The target is a type II toxin-antitoxin system RelE/ParE family toxin from Gammaproteobacteria.

Target sequence: MKTVVETENFEKKSNKIWTESEKEDFITWIAVRYKDGDVISGAQGVRKVRWRQGHSGKSGGVRVIYFNYLDDGEVWLLDIYPKNQQDNIKPTDAKKLKGDAK

Starting nanobody, numbered sequentially rather than by an antibody scheme: QVKLEESGGGLVQAGGSLRLSCAASGSISSLNLVGWFRQAPGKEREFVADILSLTGNTYYADSVKGRFTIYRDNYKNTVYLQMNSLKPEDTAVYYCNAVHLRLKRQYWGQGTQVTVSS

Predicted complex (target, then binder):
């Protein structure tokens, strides 16, 4: 299992989107499934994964932006947004999130 | 310690159905994630499905979506994998996997063979 690290940006946004139970379930999943998200082309290994939001609001789930620092045994959660509010993150924005986090 | 015991495997014709069971020796509700993996001869172990304990959310590999269903029965302390419309390519040893987040532990069963004949 990997250690999951929340950035300040992720923590603030996820607290507005998820219940405690929803966040704990995602953290459990990404700690062991960190390889399952899609690599964002041109973003220096930053990944995205779609996550089903249980019941709050209507639809679509959320997208989580993250990076695997495998040498440190860590998964860094960089950003989260409801899918209906943002279609695709730009590779340059994903790269910036990684650079600002560490 | 948690022990996981799979059952329900066997031989079935293509198009048929099987239900796999994963029984836990401890409380299955204390396990944050329970799921299924499979391994065919000469291939790496691959993800099939999982279920999260707090929300009940489920996730499936693309190859099984619409055919397989994972669900949990807390009274029986068991997670099930209902496998419908089975294909020869579903032939594998199926392993139950569970995660305890707070203890940072994973548990694996010993596996159950599923064989789908054409």
């Amino acid at each position: 299992m990997k250690t999951v690290v929340e950035t300040e940006n992720f923590e603030k946004k996820s607290n507005k989107i998820w219940t405690e139970s929803e966040k704990e379930d995602f953290i459990t999943w990404i700690a062991v499934r960190y390889k399952d998200g899609d690599v964002i082309s041109g973003a220096q290994g930053v990944r995205k994964v779609r996550w089903r939001q249980g019941h709050s609001g209507k639809s679509g789930g959320v997208r989580v932006i993250y990076f695997n620092y495998l040498d440190d045994g860590e998964v860094w959660l960089l950003d989260i947004y409801p899918k209906n509010q943002q279609d695709n993150i730009k590779p340059t924005d994903a790269k910036k999130l990684k650079g600002d986090a560490k | 310690q948690v022990k996981l015991e799979e059952s329900g495997g066997g031989l079935v014709q293509a198009g048929g159905s099987l239900r796999l069971s994963c029984a836990a020796s401890g409380s299955i509700s204390s396990l944050n994630l329970v799921g299924w993996f499979r391994q065919a001869p000469g291939k790496e172990r691959e993800f099939v499905a999982d279920i999260l304990s707090l929300t009940g959310n489920t996730y499936y590999a693309d190859s099984v979506k619409g055919r397989f269903t994972i669900y949990r029965d807390n009274y029986k302390n068991t997670v099930y994998l209902q496998m419908n419309s089975l294909k020869p390519e579903d032939t594998a040893v199926y392993y139950c996997n569970a995660v305890h987040l707070r203890l940072k532990r994973q548990y694996w069963g010993q596996g159950t063979q599923v064989t789908v004949s054409s």

All structures here are computer models, and the effects on binding are predicted from them, not measured.

The first variant makes two changes to the binder, T55L and K104Y. Thr55 in CDR2 contacts target Glu22 and hydrogen-bonds to target Asp25 through both backbone and side chain, while Lys104 in CDR3 grazes target Met1 and Thr3. Is the predicted effect on binding a gain, a loss or neutral?

Neutral, so the starting design stays. Leu55 keeps only the backbone bond to Asp25, while Tyr104 forms hydrogen bonds with target Lys2 and Thr3. The two effects may cancel.

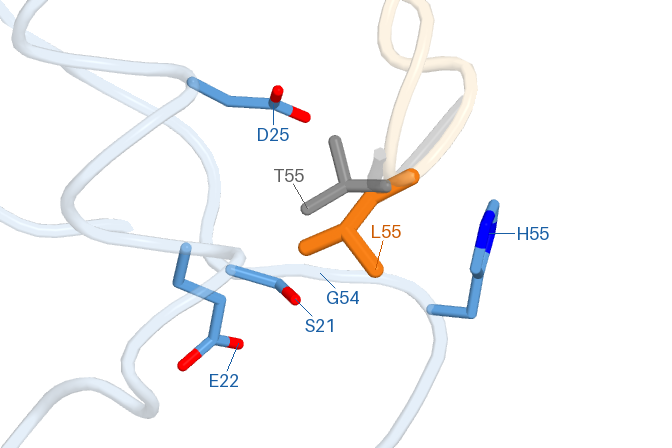
T55L, with the old side chain gray, the new one orange, and target Ser21, Glu22 and Asp25 blue. The close-ups each come from a single predicted structure, whose polar contacts are dashed; a bond that most other predictions lack is treated as absent in the text.

V99L enlarges a CDR3 residue nestled among target Met1, Thr28 and Val32. Is the variant predicted to be better, worse or tied?

Worse. The model cannot place it reliably, so its contacts are unknown, but leucine may be too long for this site.

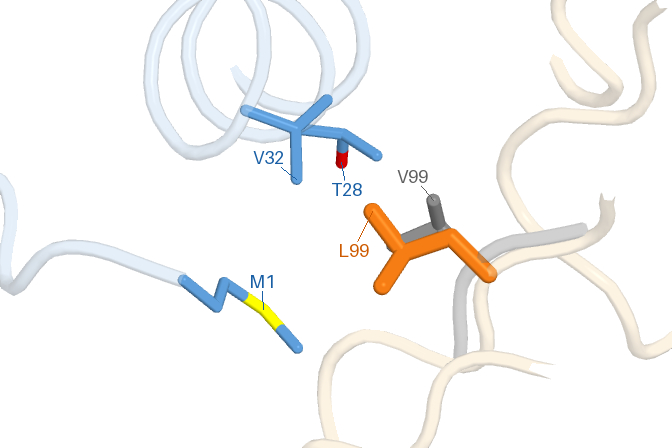
V99L beside target Met1, Thr28 and Val32.

L33I and N57R come together. Leu33 in CDR1 rests against target Trp29, and Asn57 in CDR2 hydrogen-bonds to the backbone of target Arg52. What happens to predicted binding strength?

It decreases sharply, and no dependable binding geometry emerges. Isoleucine may fit poorly against Trp29, or the new arginine may be repelled by target Arg52.

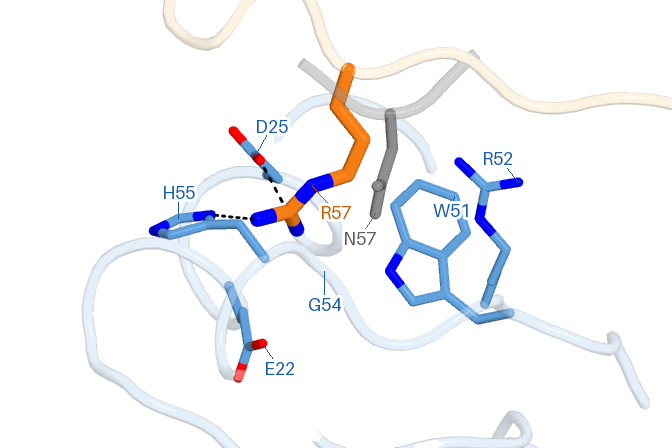
N57R near target Asp25, Trp51 and Arg52.

Q106E puts a negative charge on a CDR3 residue that leans on target Val32. Is the expected result a gain, a loss or neutral?

A gain, and Q106E is carried forward. Glu106 only brushes target Val32 and Arg33, so direct contacts explain little. Attraction to the positive Arg33 is a plausible cause.

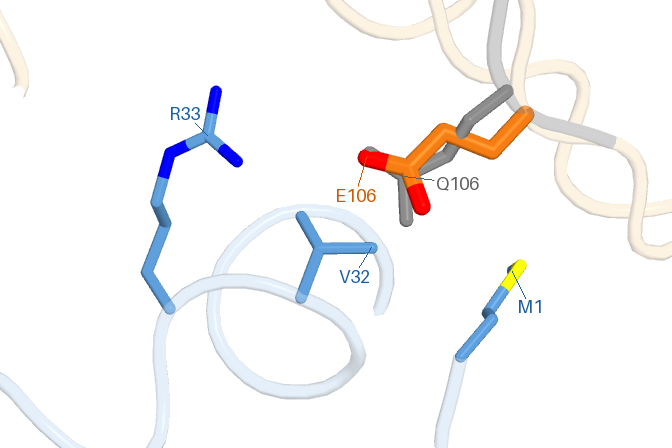
Q106E with target Met1, Val32 and Arg33.

L54T and N57T both alter CDR2. Leu54 lies against target Ser21, Glu24 and Asp25, with a backbone hydrogen bond to Asp25, and Asn57 bonds to the backbone of target Arg52. Is the prediction better, worse or a tie against the best design so far?

Far worse, with no trustworthy placement. Threonine's branch near the backbone could disturb the loop at 54, or its short reach could cost the bond at 57.

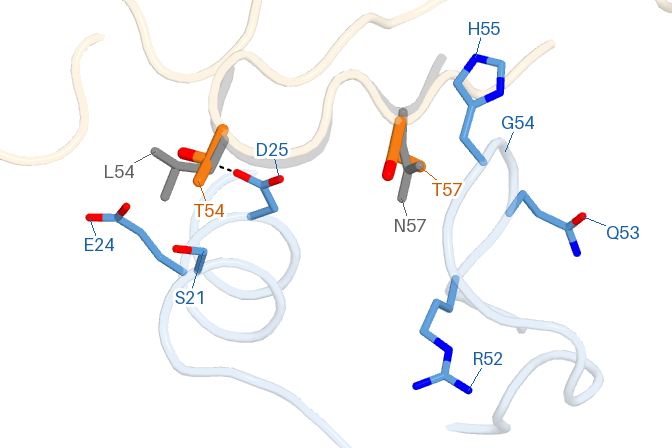
L54T and N57T near target Ser21, Glu24, Asp25 and Arg52.

L52Q is paired with L54M. In the binder, Leu52 touches target Asp25 and Trp51, and Leu54 covers target Ser21, Glu24 and Asp25. How does computed binding strength respond?

It falls steeply, and the new contacts are uncertain. A polar glutamine may be a poor partner for the Trp51 ring, though methionine could share the blame.

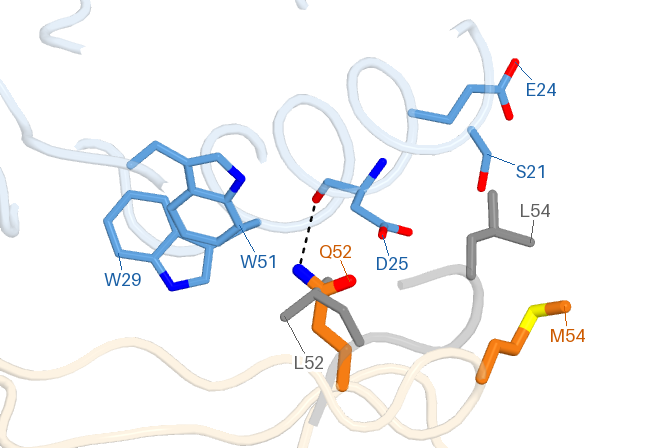
L52Q and L54M with target Ser21, Asp25, Trp29 and Trp51.

L52M and L54F replace the same two leucines, which meet at target Asp25. Does the model predict a gain, a loss or a neutral effect?

A loss. Met52 contacts target Asp25, Trp29 and Trp51, but Phe54 only skims the helix and lacks the backbone bond to Asp25. The bulky ring may keep the loop from seating.

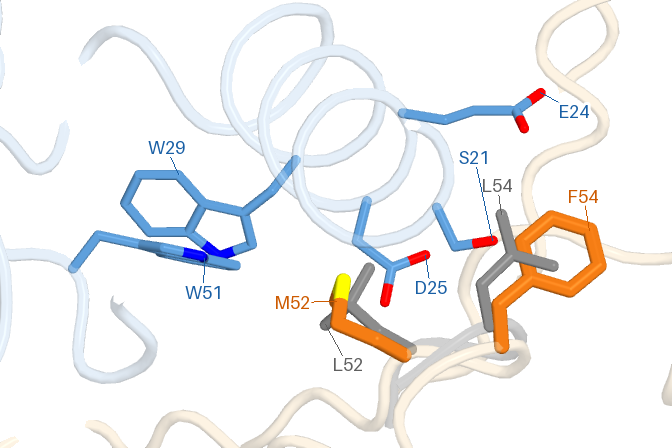
L52M and L54F with target Ser21, Asp25, Trp29 and Trp51.

K104H replaces the CDR3 lysine that lightly touches target Met1 and Thr3. Should binding be expected to be better, worse or tied?

Tied, so the change is not kept. His104 settles against Met1 and binder Tyr59 gains contact with target Trp29, but these additions apparently count for little.

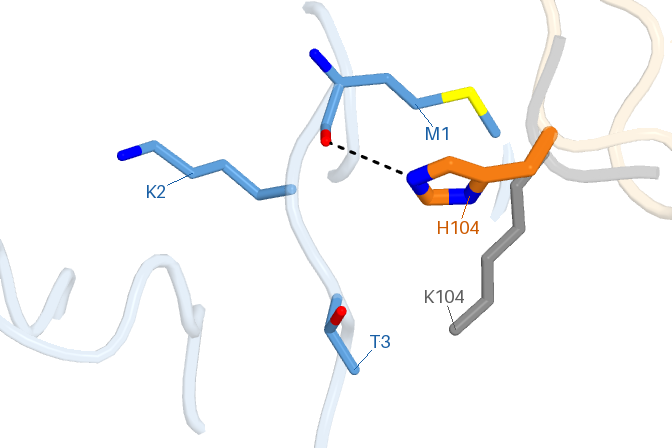
K104H beside target Met1, Lys2 and Thr3.

V99E puts an acid where the binder's valine meets target Met1, Thr28 and Val32. What is the predicted impact on binding strength?

It decreases greatly, and the model finds no convincing arrangement. Burying a charge among largely nonpolar neighbours is probably costly.

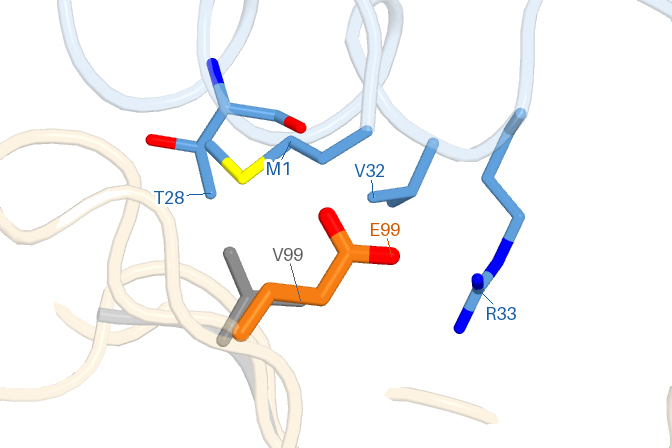
V99E laid onto the earlier design's pose, with target Met1, Thr28, Val32 and Arg33.

T55Y and K104Q replace the binder threonine bonded to target Asp25 and the lysine near target Met1 and Thr3. Is this a predicted gain, a loss or neutral?

A large loss, with the binder's position unresolved. Since position 104 has accepted other residues, suspicion falls on Tyr55, which may be too bulky, although neither change is tested alone.

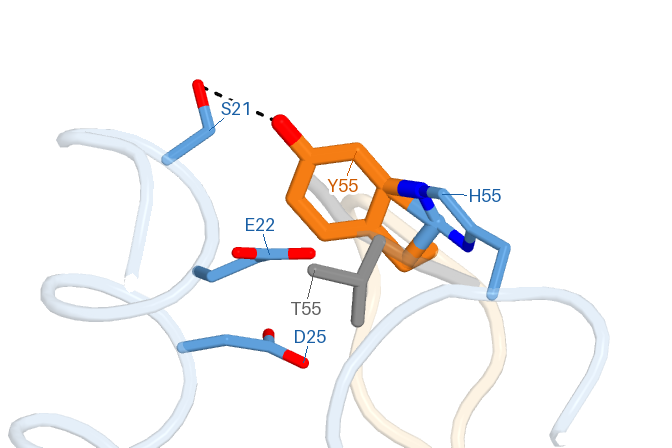
T55Y near target Ser21, Glu22 and Asp25.

T55D comes with R105K. Binder Thr55 sits against target Glu22 and Asp25, while Arg105 in CDR3 just reaches target Met1. Is modelled binding better, worse or tied?

Far worse, and no reliable complex results. R105K preserves charge, so the likelier cause is repulsion between Asp55 and the two target acids.

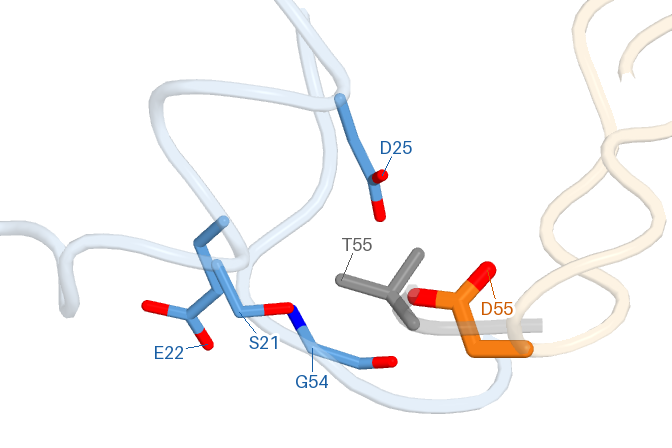
T55D near target Ser21, Glu22 and Asp25.

L33R changes the CDR1 leucine lying against target Trp29. What does it do to expected binding strength?

It lowers it severely, leaving the contacts undetermined. Arginine probably spoils a hydrophobic contact and brings positive charge close to the target's own Arg33.

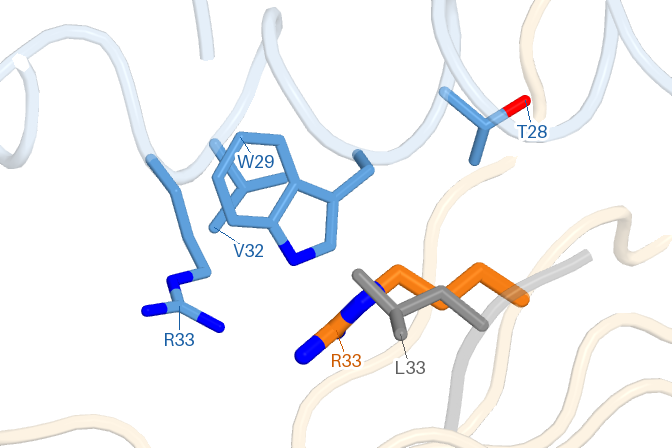
L33R with target Thr28, Trp29, Val32 and Arg33.

L54I reshapes the CDR2 side chain that covers target Ser21, Glu24 and Asp25. Is the computed effect a gain, a loss or neutral?

A loss. Ile54 keeps those contacts and the backbone bond, but binder Asn32 loses its hydrogen bond to Glu24. Branching nearer the backbone may nudge the neighbouring loop.

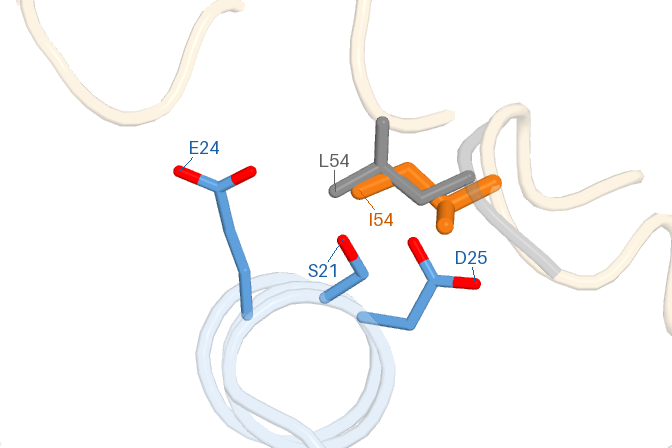
L54I against target Ser21, Glu24 and Asp25.

L54R and H100N replace that same leucine and a CDR3 histidine that grazes target Met1. Is the variant predicted to be better, worse or tied?

Worse, even though Arg54 hydrogen-bonds to target Ser21 and forms a salt bridge with Asp25, and binder Leu33 and Phe47 gain contacts. The backbone bond from position 54 to Asp25 disappears, binder Asn32 leaves target Glu24 and Thr28, and Thr55 leaves target Glu22. Asn100 still grazes Met1. The binder seems to shift at a cost that the salt bridge cannot repay.

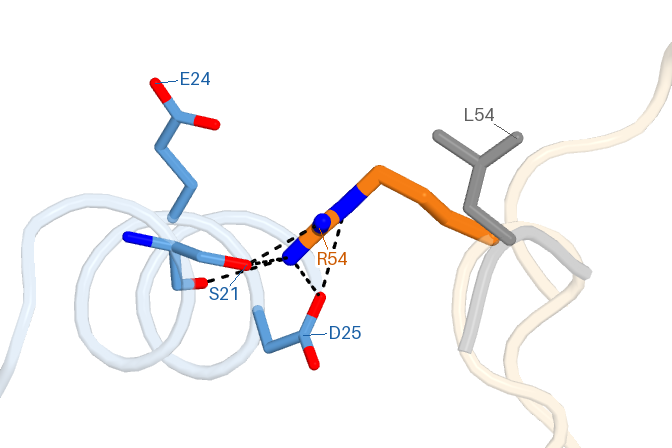
L54R with target Ser21, Glu24 and Asp25, the old binder laid onto the new pose.

L54G and T58L both fall in CDR2. Leu54 contacts target Ser21, Glu24 and Asp25, whereas Thr58 has no lasting contact with the target. How is predicted binding strength affected?

It increases, and both changes join Q106E. The Gly54 backbone hydrogen-bonds to Ser21 and Asp25, while Leu58 still lacks a steady partner. Binder Thr55 reaches Ser21, and Glu106 now rests on target Val32 and forms a salt bridge with target Arg33. In exchange, binder Asp50 loses its bonds to target Trp29 and Arg33, and Tyr59 leaves target Trp51. Glycine may let the loop approach the helix more closely, but its effect cannot be separated from that of T58L.

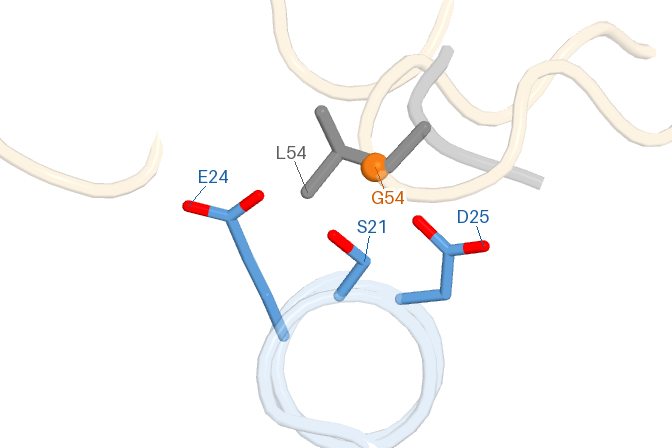
L54G beside target Ser21, Glu24 and Asp25.

L101R replaces a CDR3 leucine that touches target Ile27 in the best design so far. Is the prediction a gain, a loss or neutral?

A loss. Arg101 lies against target Met1 and Thr28 without forming a salt bridge, so it may give up a hydrophobic contact for an unpaired charge.

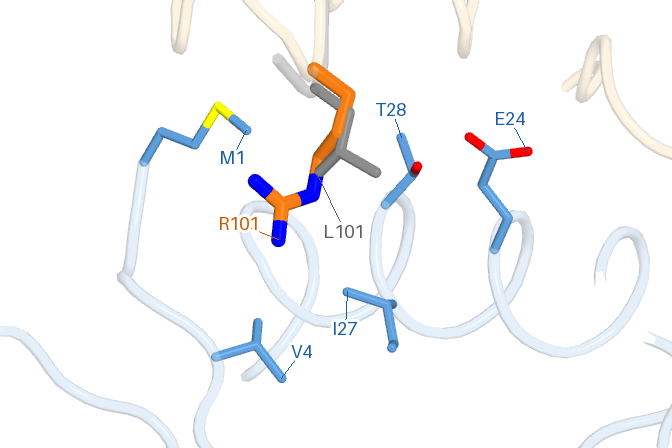
L101R among target Met1, Glu24, Ile27 and Thr28.

L33F and L52Y introduce two aromatic rings. Binder Leu33 now touches target Thr28, and Leu52 touches target Asp25 and Trp51. Is binding expected to be better, worse or tied?

Far worse, and the model cannot settle on an interface. Either ring, or both, may be too large for these central positions.

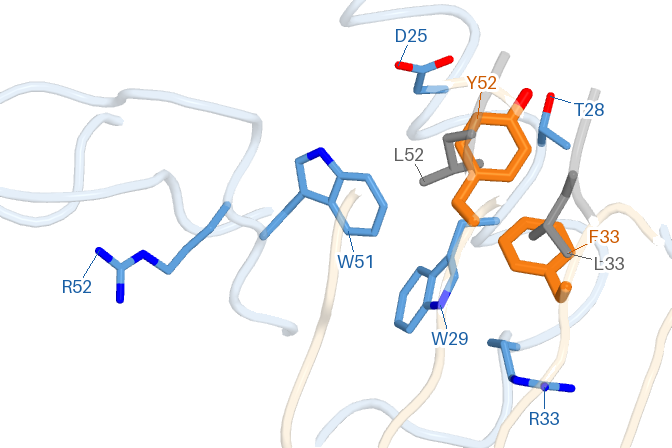
L52Y and L33F with target Asp25, Thr28, Trp29 and Trp51.

H100S is combined with L101R in CDR3, where His100 brushes target Met1 and Leu101 contacts target Ile27. What is the impact on modelled binding strength?

It increases, and both changes are kept. Ser100 still only brushes Met1, but Arg101 now lies along target Met1, Ile27 and Thr28 and forms a salt bridge with target Glu24. Because L101R alone is a loss, H100S makes the difference here, perhaps by giving the arginine room to reach the acid. H100S is not tested by itself.

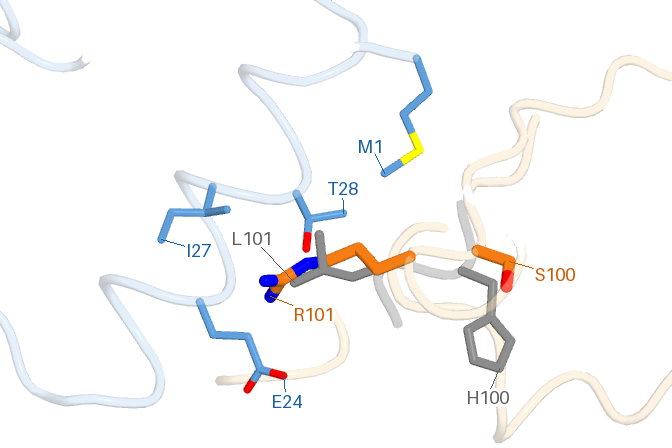
L101R and H100S with target Met1, Glu24, Ile27 and Thr28.

L52N and K104W come together. Binder Leu52 now contacts target Asp25, Thr28 and Trp51, and Lys104 hydrogen-bonds to target Thr3. Is the predicted effect a gain, a loss or neutral?

A large loss, with no credible placement. Like glutamine earlier, asparagine may be too polar for position 52, though the bulky tryptophan could also contribute.

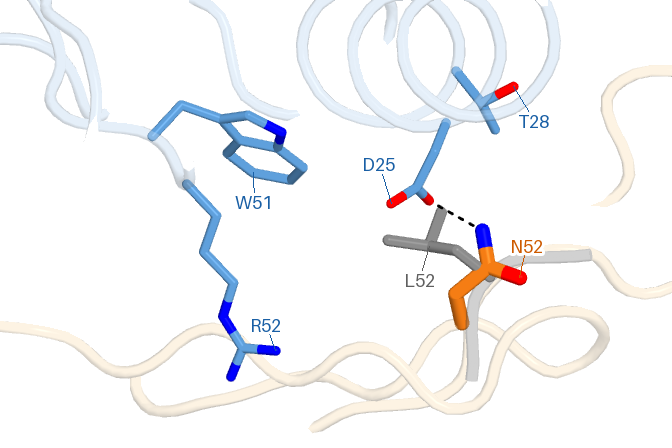
L52N near target Asp25, Thr28, Trp51 and Arg52.

The best design overall carries L54G, T58L, H100S, L101R and Q106E. It is predicted to bind far better than the starting nanobody, and its interface is modelled with confidence.

Final sequence: QVKLEESGGGLVQAGGSLRLSCAASGSISSLNLVGWFRQAPGKEREFVADILSGTGNLYYADSVKGRFTIYRDNYKNTVYLQMNSLKPEDTAVYYCNAVSRRLKREYWGQGTQVTVSS

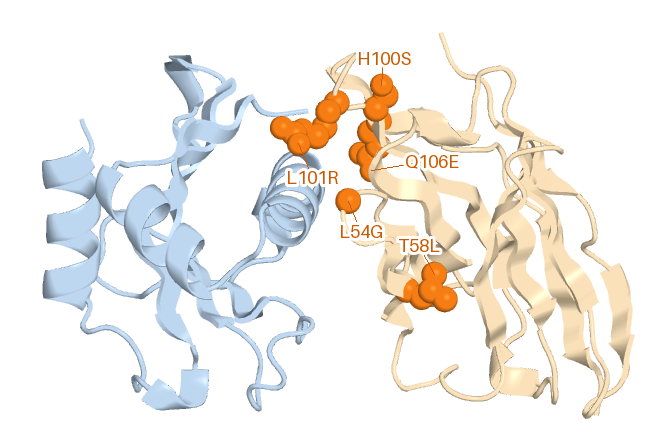
The whole final complex, with the target pale blue, the binder pale orange and the side chains that differ from the start as orange spheres.

Against this target, the predictions favor a hydrophobic centre of moderate size: binder Leu33 on target Trp29, Leu52 on target Asp25, Thr28 and Trp51, and Val99 among target Met1, Thr28 and Val32. Every variant that alters one of these three fares worse, although many carry a second change.

Along the target helix from Ser21 to Asp25, they favor a compact CDR2 that offers hydrogen bonds, from the backbone of Gly54 and from both the backbone and hydroxyl of Thr55. In CDR3 they favor charges that reach a partner: Glu106 for target Arg33, which binder Phe37 and Asn97 also engage, and Arg101 for target Glu24 when the small Ser100 sits beside it. Binder position 104 appears more tolerant.

The predictions argue against charged, polar or larger side chains in the hydrophobic centre, bulky or beta-branched ones at binder position 54, and probably an acid or an aromatic ring at 55. They also disfavor a new salt bridge that comes at the expense of neighbouring CDR1 and CDR2 contacts with the target helix.